Substitutions in a nanobody against a SURP motif domain-containing protein

Target, a SURP motif domain-containing protein from Bilateria: MPSIDVIQTPIEDGKLTTEEVPTTKPSIGIIYPPPEVRNIVDKTASFVARNGPEFENRIRQNEVNNPKFNFLQPTDAYHGYYQHKVEEFKQGRGTL

Starting nanobody, numbered sequentially along the chain: EVQLVESGGGLVQAGGSLRLSCVASGISSDLLFMAWYRQPPGNERDWVATILGDLKFYADSVKGRFTVSRDNAKNTLYLQMNSLEPEDTATYYCWDVLNDIWGQGTLVTVSS

Predicted starting complex, target first:
Amino acid sequence: MPSIDVIQTPIEDGKLTTEEVPTTKPSIGIIYPPPEVRNIVDKTASFVARNGPEFENRIRQNEVNNPKFNFLQPTDAYHGYYQHKVEEFKQGRGTL
Amino acid sequence: EVQLVESGGGLVQAGGSLRLSCVASGISSDLLFMAWYRQPPGNERDWVATILGDLKFYADSVKGRFTVSRDNAKNTLYLQMNSLEPEDTATYYCWDVLNDIWGQGTLVTVSS
Repeated sequence: MPSIDVIQTPIEDGKLTTEEVPTTKPSIGIIYPPPEVRNIVDKTASFVARNGPEFENRIRQNEVNNPKFNFLQPTDAYHGYYQHKVEEFKQGRGTL
Repeated sequence: EVQLVESGGGLVQAGGSLRLSCVASGISSDLLFMAWYRQPPGNERDWVATILGDLKFYADSVKGRFTVSRDNAKNTLYLQMNSLEPEDTATYYCWDVLNDIWGQGTLVTVSS
């Protein structure tokens, strides 16, 4: 069943995950960003986890028109991944 | 090649001021997400300040005394340090968070 292709979750509801899933499997429905997007998401999540949700709110509001921070909006495809990373960093399990 | 070079450190008496500079050379980001850290002698690096877009964040120990800023025309990040205390003695590093590049540091020594 596993797929190793780079096919992403397409609009047609075709669901493909890389069978070479990381050791810690993500929650069902989390969309992994590409590496360049993942870098800013992970760094932001680490900062927010250490400094608290007030910092997240200030970043979200101030950068609302900055596409690099779209993942802070609940409607963004990578928001779930971001929230997962924040929780991982809060528990001391995140890796950068 | 992308590098960050800190400067402006030195010896200063308690109560004095210094301004640190961090110049980015080579291909660098727009300095969008930058930070200052410091490493006191014999200790781990401690967070000092972060600038993200127009937002500025500070560690409690430096609030009201330190100000972070940037000048994109000069590709430079600044840390203005006022009312310096001996506990501020450390090597200060700038970090380009998005590119994950650290400078080599500049030493600040605050004497009594």

All structures and binding effects described here come from computation, and none is a laboratory measurement.

1. What happens when CDR2 of the starting design, our first template, receives L52V/G53Q? Result: a large predicted loss. Leu52 rests against the target's Ile59, Glu63 and Phe69, while Gly53 grazes Glu63. The mutant cannot be placed reliably on the target. Valine may reach too little of this patch, or glutamine may crowd it; the pair does not tell us which.

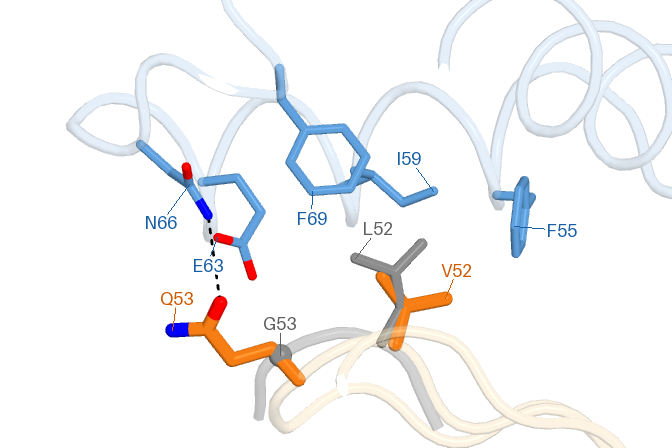
L52V/G53Q near target Phe55, Ile59, Glu63, Asn66 and Phe69, with old side chains gray, new ones orange and target residues blue. These views use one predicted model apiece and draw its polar contacts as dashes; the text counts only contacts that most of the models share.

2. How does D30E/D100Y, spanning CDR1 and CDR3, fare? Result: it is far inferior by the score. Asp30 has no stable contact, but Asp100 forms a salt bridge with target Lys43, which an uncharged tyrosine cannot reproduce. That is a plausible cost, although the mutant has no dependable pose and Glu30 may share the blame.

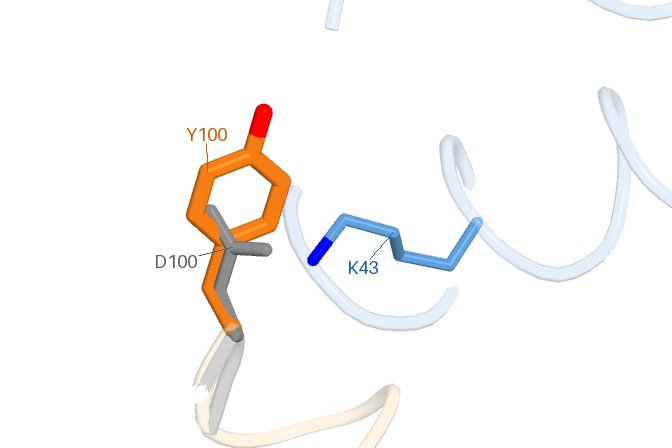
D100Y beside target Lys43, with the mutant laid onto the template's pose.

3. What does L98E do in CDR3? Result: it is computed to be strongly unfavorable. Leu98 hydrogen-bonds through its backbone to target Asn39 and lays its side chain on Ile40. No convincing complex emerges with glutamate, presumably because a charged group is a poor partner for the hydrocarbon of isoleucine.

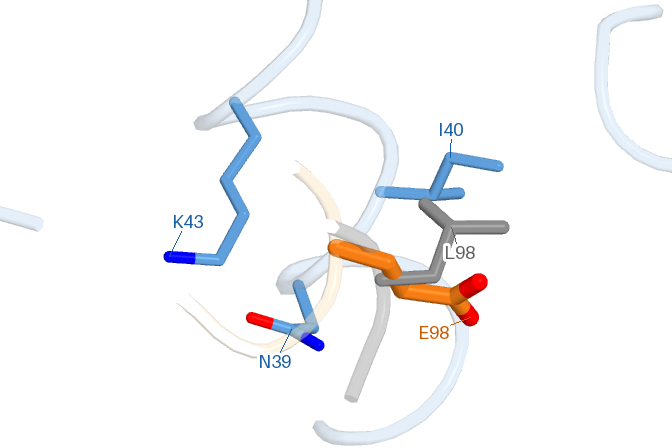
L98E with target Asn39, Ile40 and Lys43.

4. And F57S, in CDR2? Result: a clear predicted loss. The ring of Phe57 sits against the target's Phe47, Phe55 and Arg58. A small, polar serine offers little surface to such an aromatic cluster, which probably explains why the mutant's placement becomes uncertain.

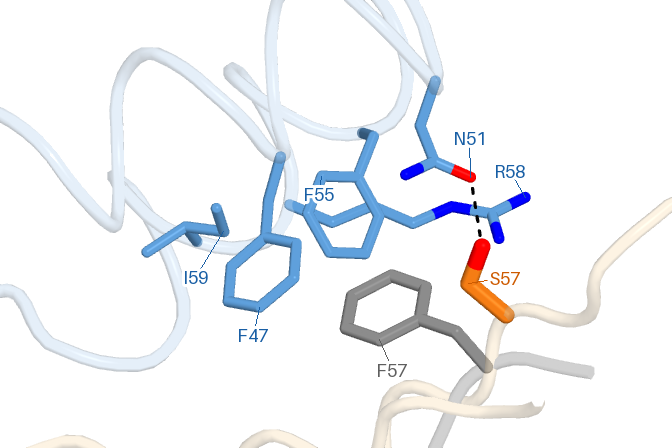
F57S among target Phe47, Asn51, Phe55, Arg58 and Ile59.

5. What follows from L98F, which puts a ring in CDR3? Result: the mutant is much inferior to the template by the score. No reliable pose replaces the one in which Leu98 meets target Asn39 and Ile40. Since both glutamate and phenylalanine fare badly, the site seems to need leucine's size and shape as well as its nonpolar character.

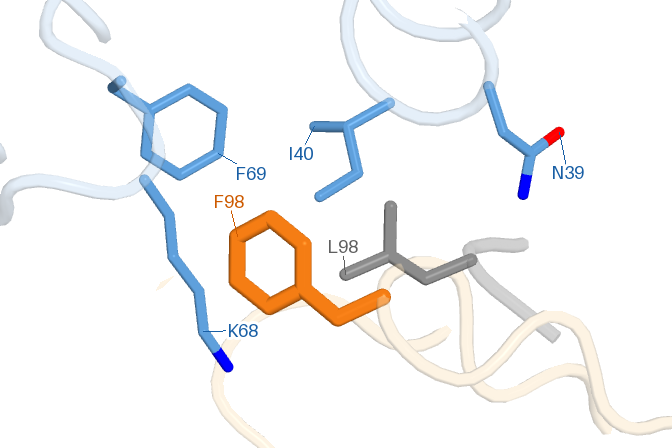
L98F with target Asn39, Ile40, Lys68 and Phe69.

6. What is the effect of F33T in CDR1? Result: the predicted loss is large. Phe33 lies against target Lys43, whose long hydrocarbon stem can pack on a ring. Threonine is likely too short to take over that role, and the model settles on no trustworthy arrangement.

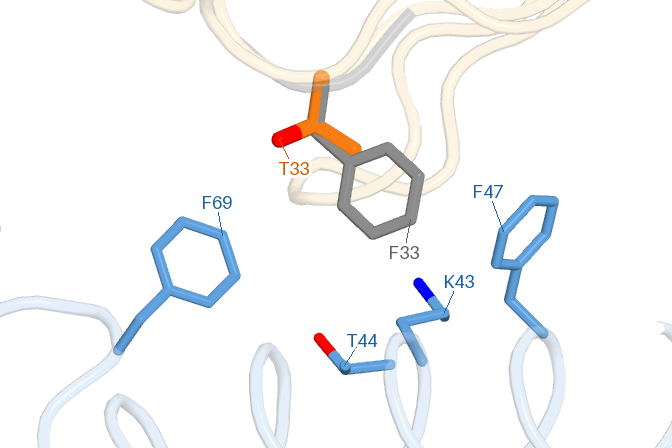
F33T laid onto the template's pose, near target Lys43, Thr44, Phe47 and Phe69.

7. How does D100A in CDR3 compare? Result: it is computed to be unfavorable. The salt bridge to target Lys43 disappears, and Ala100 finds no lasting partner. The nanobody shifts: its Asp30 pairs with target Lys68 and its Phe33 reaches Phe47, while its Trp95 leaves Lys43. The new contacts apparently fail to compensate, suggesting that the acid at position 100 helps hold this template in place.

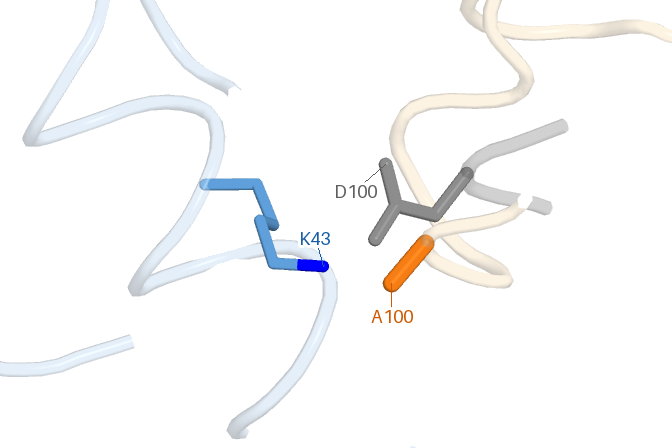
D100A beside target Lys43.

8. What do we get from L52I/K56T in CDR2? Result: a clear predicted gain, and this mutant becomes the template. Ile52 keeps leucine's contacts with target Ile59 and Phe69 but trades Glu63 for Phe47, giving a nonpolar side chain wholly nonpolar partners. Thr56, like the lysine before it, only brushes target Arg58, though it removes a positive charge near that arginine. The nanobody's Trp95 loses its contact with Lys43. Either substitution could account for the gain.

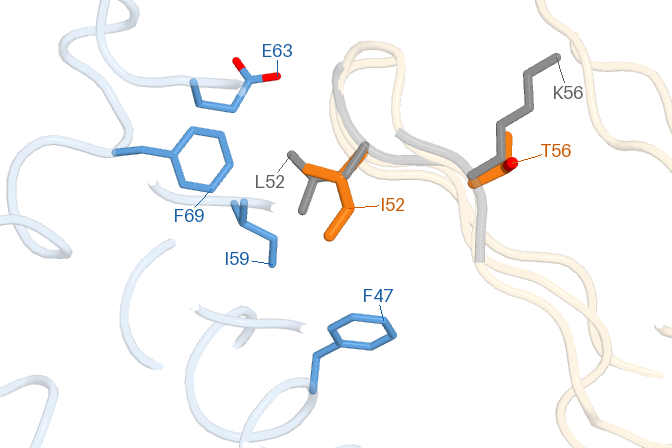
L52I/K56T with target Phe47, Ile59, Glu63 and Phe69.

9. Where does L32M/L98E, in CDR1 and CDR3, leave us? Result: far below the template by the score. Leu32 packs against target Phe69, whereas Met32 only skims Glu63 and Asn66. Glu98 retains the backbone bond to target Asn39 and gains a salt bridge to Lys68, but gives up Ile40. Neighboring Val97 also loses its backbone bond to target Lys43. The new charge pair seems a poor exchange for all this, in keeping with the earlier loss from L98E alone.

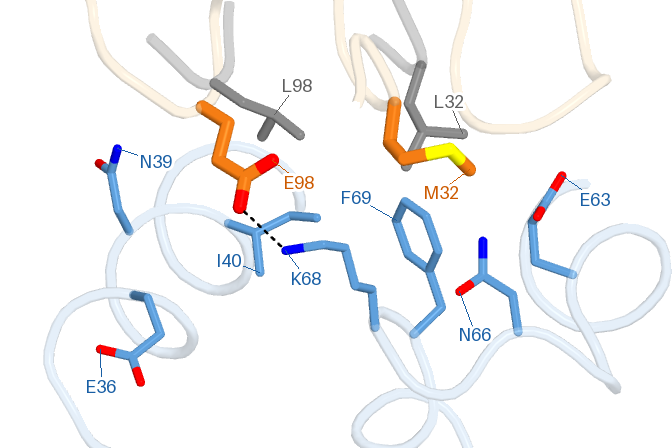
L32M/L98E with target Glu36, Asn39, Ile40, Glu63, Asn66, Lys68 and Phe69.

10. What about F57Y/V97A, in CDR2 and CDR3? Result: it is computed to be highly unfavorable. In the template, Phe57 contacts target Phe47, Phe55 and Ile59, and Val97 both packs on Lys43 and bonds to it through the backbone. Tyrosine brings a hydroxyl to a nonpolar patch, and alanine removes packing surface. Either might be why no well-defined complex is found.

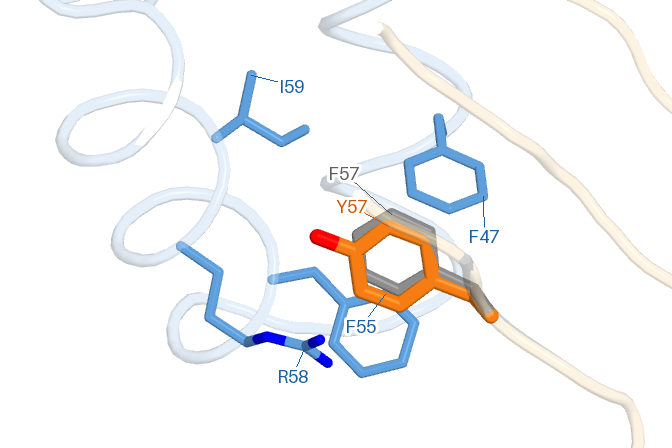
F57Y laid onto the template's pose, among target Phe47, Phe55, Arg58 and Ile59.

11. How does the template respond to G53P/V97I, in the same two loops? Result: with a large predicted loss. Gly53 lies at the edge of target Glu63, and Val97 sits on Lys43. Proline restricts a backbone that glycine leaves flexible, while isoleucine adds bulk beside the lysine. With no credible pose to inspect, these remain possible causes only.

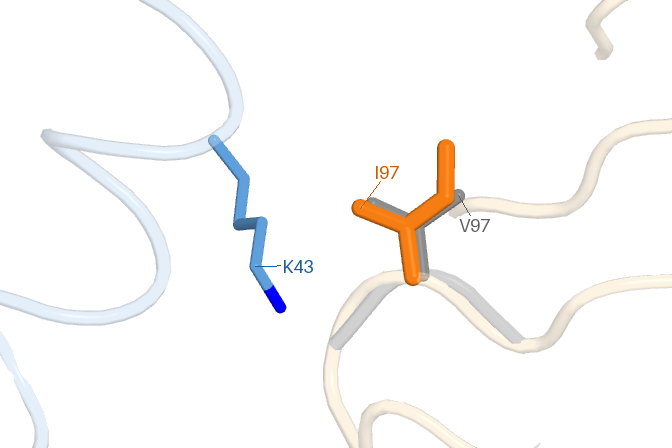
V97I beside target Lys43, with the mutant laid onto the template's pose.

12. What comes of L55V in CDR2? Result: it is computed to be strongly favorable, and it is carried forward in the template. Leu55 touches target Arg58, Ile59 and Asn62; Val55 keeps only Arg58 and Asn62. Next door, however, the backbone of Thr56 now hydrogen-bonds to Arg58. The shorter side chain may let the loop settle closer to the target helix, so that giving up a contact improves the overall fit.

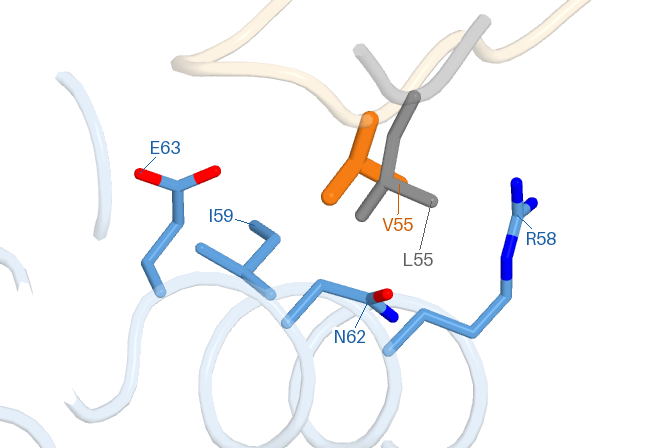
L55V with target Arg58, Ile59, Asn62 and Glu63.

13. How does T50N/F57Y in CDR2 perform? Result: it is markedly inferior by the score. Asn50 still touches target Phe47, as threonine does. Tyr57 keeps Phe55 but leaves Phe47, Arg58 and Ile59, instead packing on target Asn51 and hydrogen-bonding to its backbone. The pose moves, separating the nanobody's Leu32 from Lys68 and its Asp54 from Glu63. The hydroxyl may draw the ring out of its niche, though Tyr57 is never tested alone.

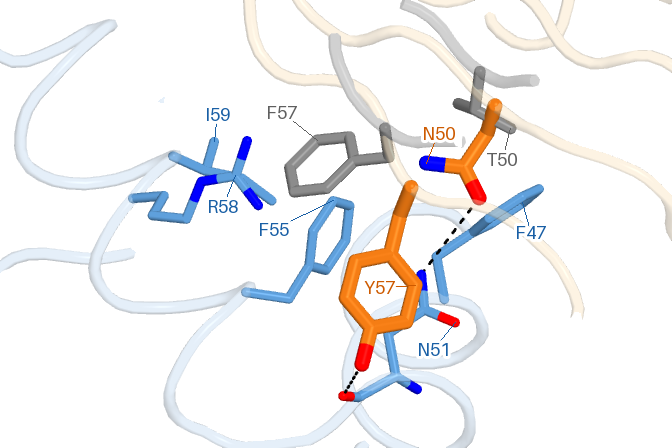
T50N/F57Y with target Phe47, Asn51, Phe55, Arg58 and Ile59.

14. What if CDR2 takes two tyrosines, G53Y/D54Y? Result: the predicted loss is substantial. Gly53 only grazes target Glu63 and Phe69, whereas Tyr53 packs on Glu63. Asp54 places a like charge near Glu63 but also bonds to it through the backbone; Tyr54 hardly reaches it. Relief from repulsion appears not to offset the lost bond or the added bulk.

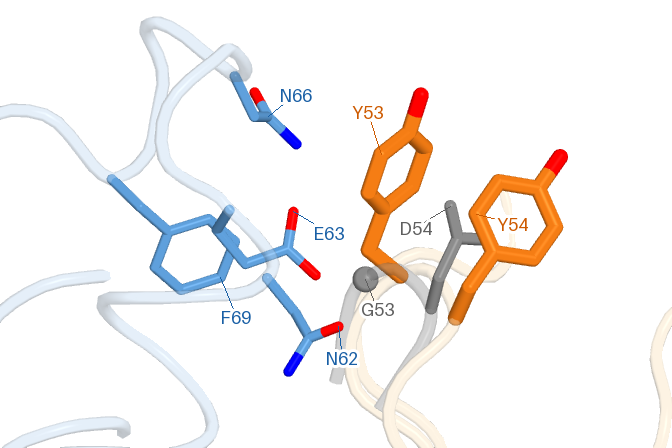
G53Y/D54Y near target Asn62, Glu63, Asn66 and Phe69.

15. What does G53R do by itself in that loop? Result: it is computed to be very unfavorable. Arg53 packs and forms a salt bridge with target Glu63 and bonds to the backbone of Asn62, while framework Trp47 gains contacts with target Phe47 and Asn51. Yet the nanobody's Leu32 leaves Lys68, its Phe33 leaves Thr44 and its Ile52 leaves Phe47. A side chain here probably disturbs the seating of the loops, which would fit the losses in every mutant that replaces Gly53.

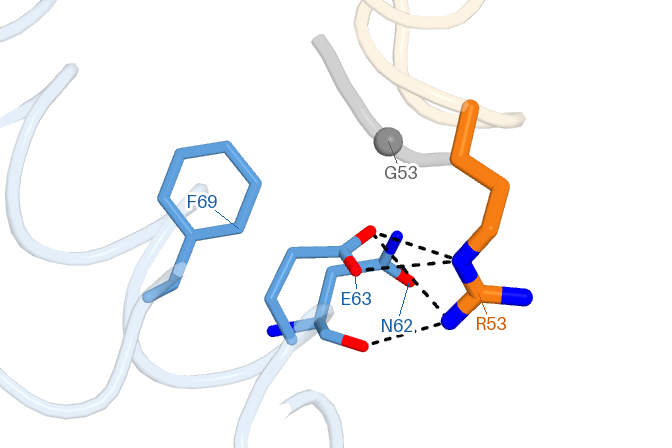
G53R with target Asn62, Glu63 and Phe69.

16. How does I52M in CDR2 measure up? Result: no appreciable predicted change, so the template keeps Ile52. Met52 preserves the contacts with target Phe47, Ile59 and Phe69 and adds Thr44, while the nanobody's Leu98 gains a backbone bond to Lys43. The patch seems to accept either hydrophobic shape; the contacts do not explain why the additions bring no benefit.

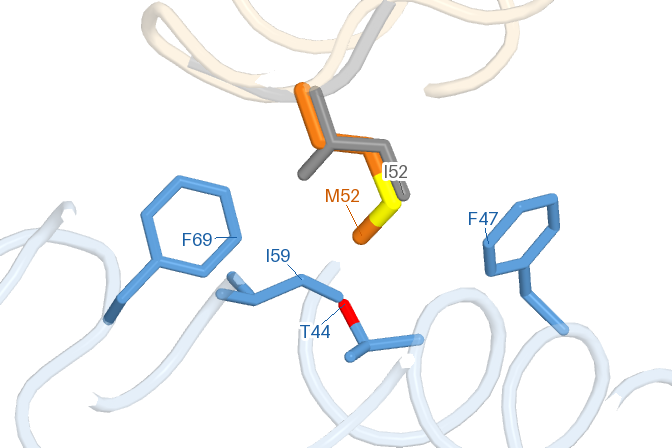
I52M among target Thr44, Phe47, Ile59 and Phe69.

17. And T56I, also in CDR2? Result: it is about level with the template by the score and is not adopted. Ile56 makes the same backbone hydrogen bond to target Arg58 as Thr56. Because that bond uses main-chain atoms, the choice between these side chains likely matters little.

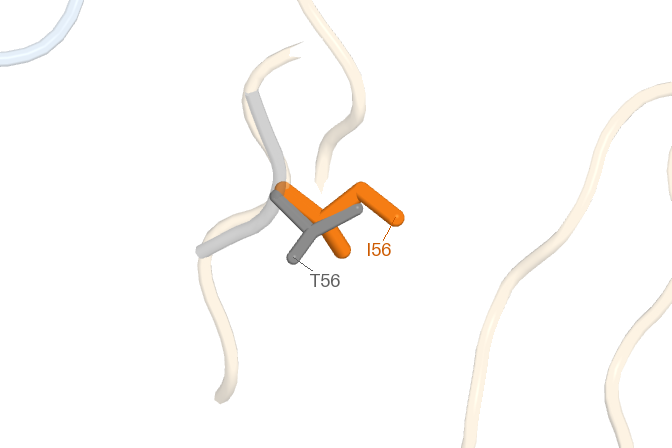
T56I, with no target residue close enough to be drawn.

The best design overall carries L52I/L55V/K56T. It is far superior to the start by the score, and its interface is predicted with confidence.

Final nanobody: EVQLVESGGGLVQAGGSLRLSCVASGISSDLLFMAWYRQPPGNERDWVATIIGDVTFYADSVKGRFTVSRDNAKNTLYLQMNSLEPEDTATYYCWDVLNDIWGQGTLVTVSS

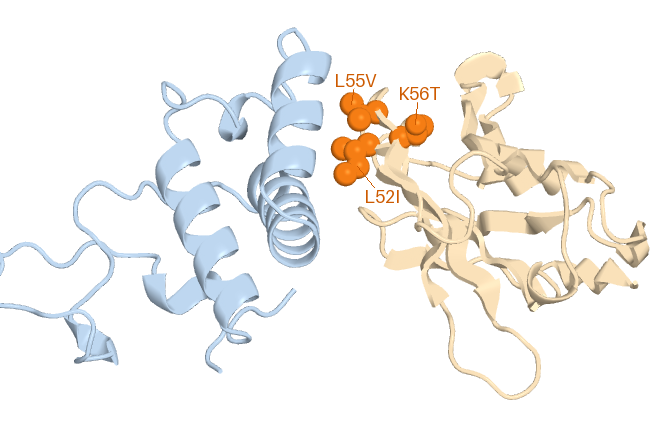
The whole final complex, with the target pale blue, the nanobody pale orange and the side chains that differ from the start as orange spheres.

What, then, does this target want? The predictions favor well-fitted nonpolar side chains on its Phe47, Phe55, Ile59 and Phe69. CDR2 supplies much of this: phenylalanine at 57, isoleucine or methionine at 52, and Thr50 against Phe47. They also favor glycine at 53 and a compact valine at 55, with the backbones of residues 54 and 56 bonding to target Glu63 and Arg58. Threonine and isoleucine serve about equally at 56.

In CDR1, the modelled interface uses Leu32 against target Lys68 and Phe69, and the ring of Phe33 across Lys43, Thr44 and Phe47. In CDR3, Val97 and Leu98 combine aliphatic packing on target Lys43 and Ile40 with backbone bonds to Lys43 and Asn39. Aspartate is preferred to alanine at 100 in the starting design, although its salt bridge is not among the final contacts.

The predictions argue against small polar replacements for the rings at 33 and 57, a charge or a ring at 98, and added bulk at 53. Tyrosine at 57 is also suspect, though seen only in paired substitutions. Above all, they favor preserving the existing packing and backbone bonds over adding salt bridges that come at their expense.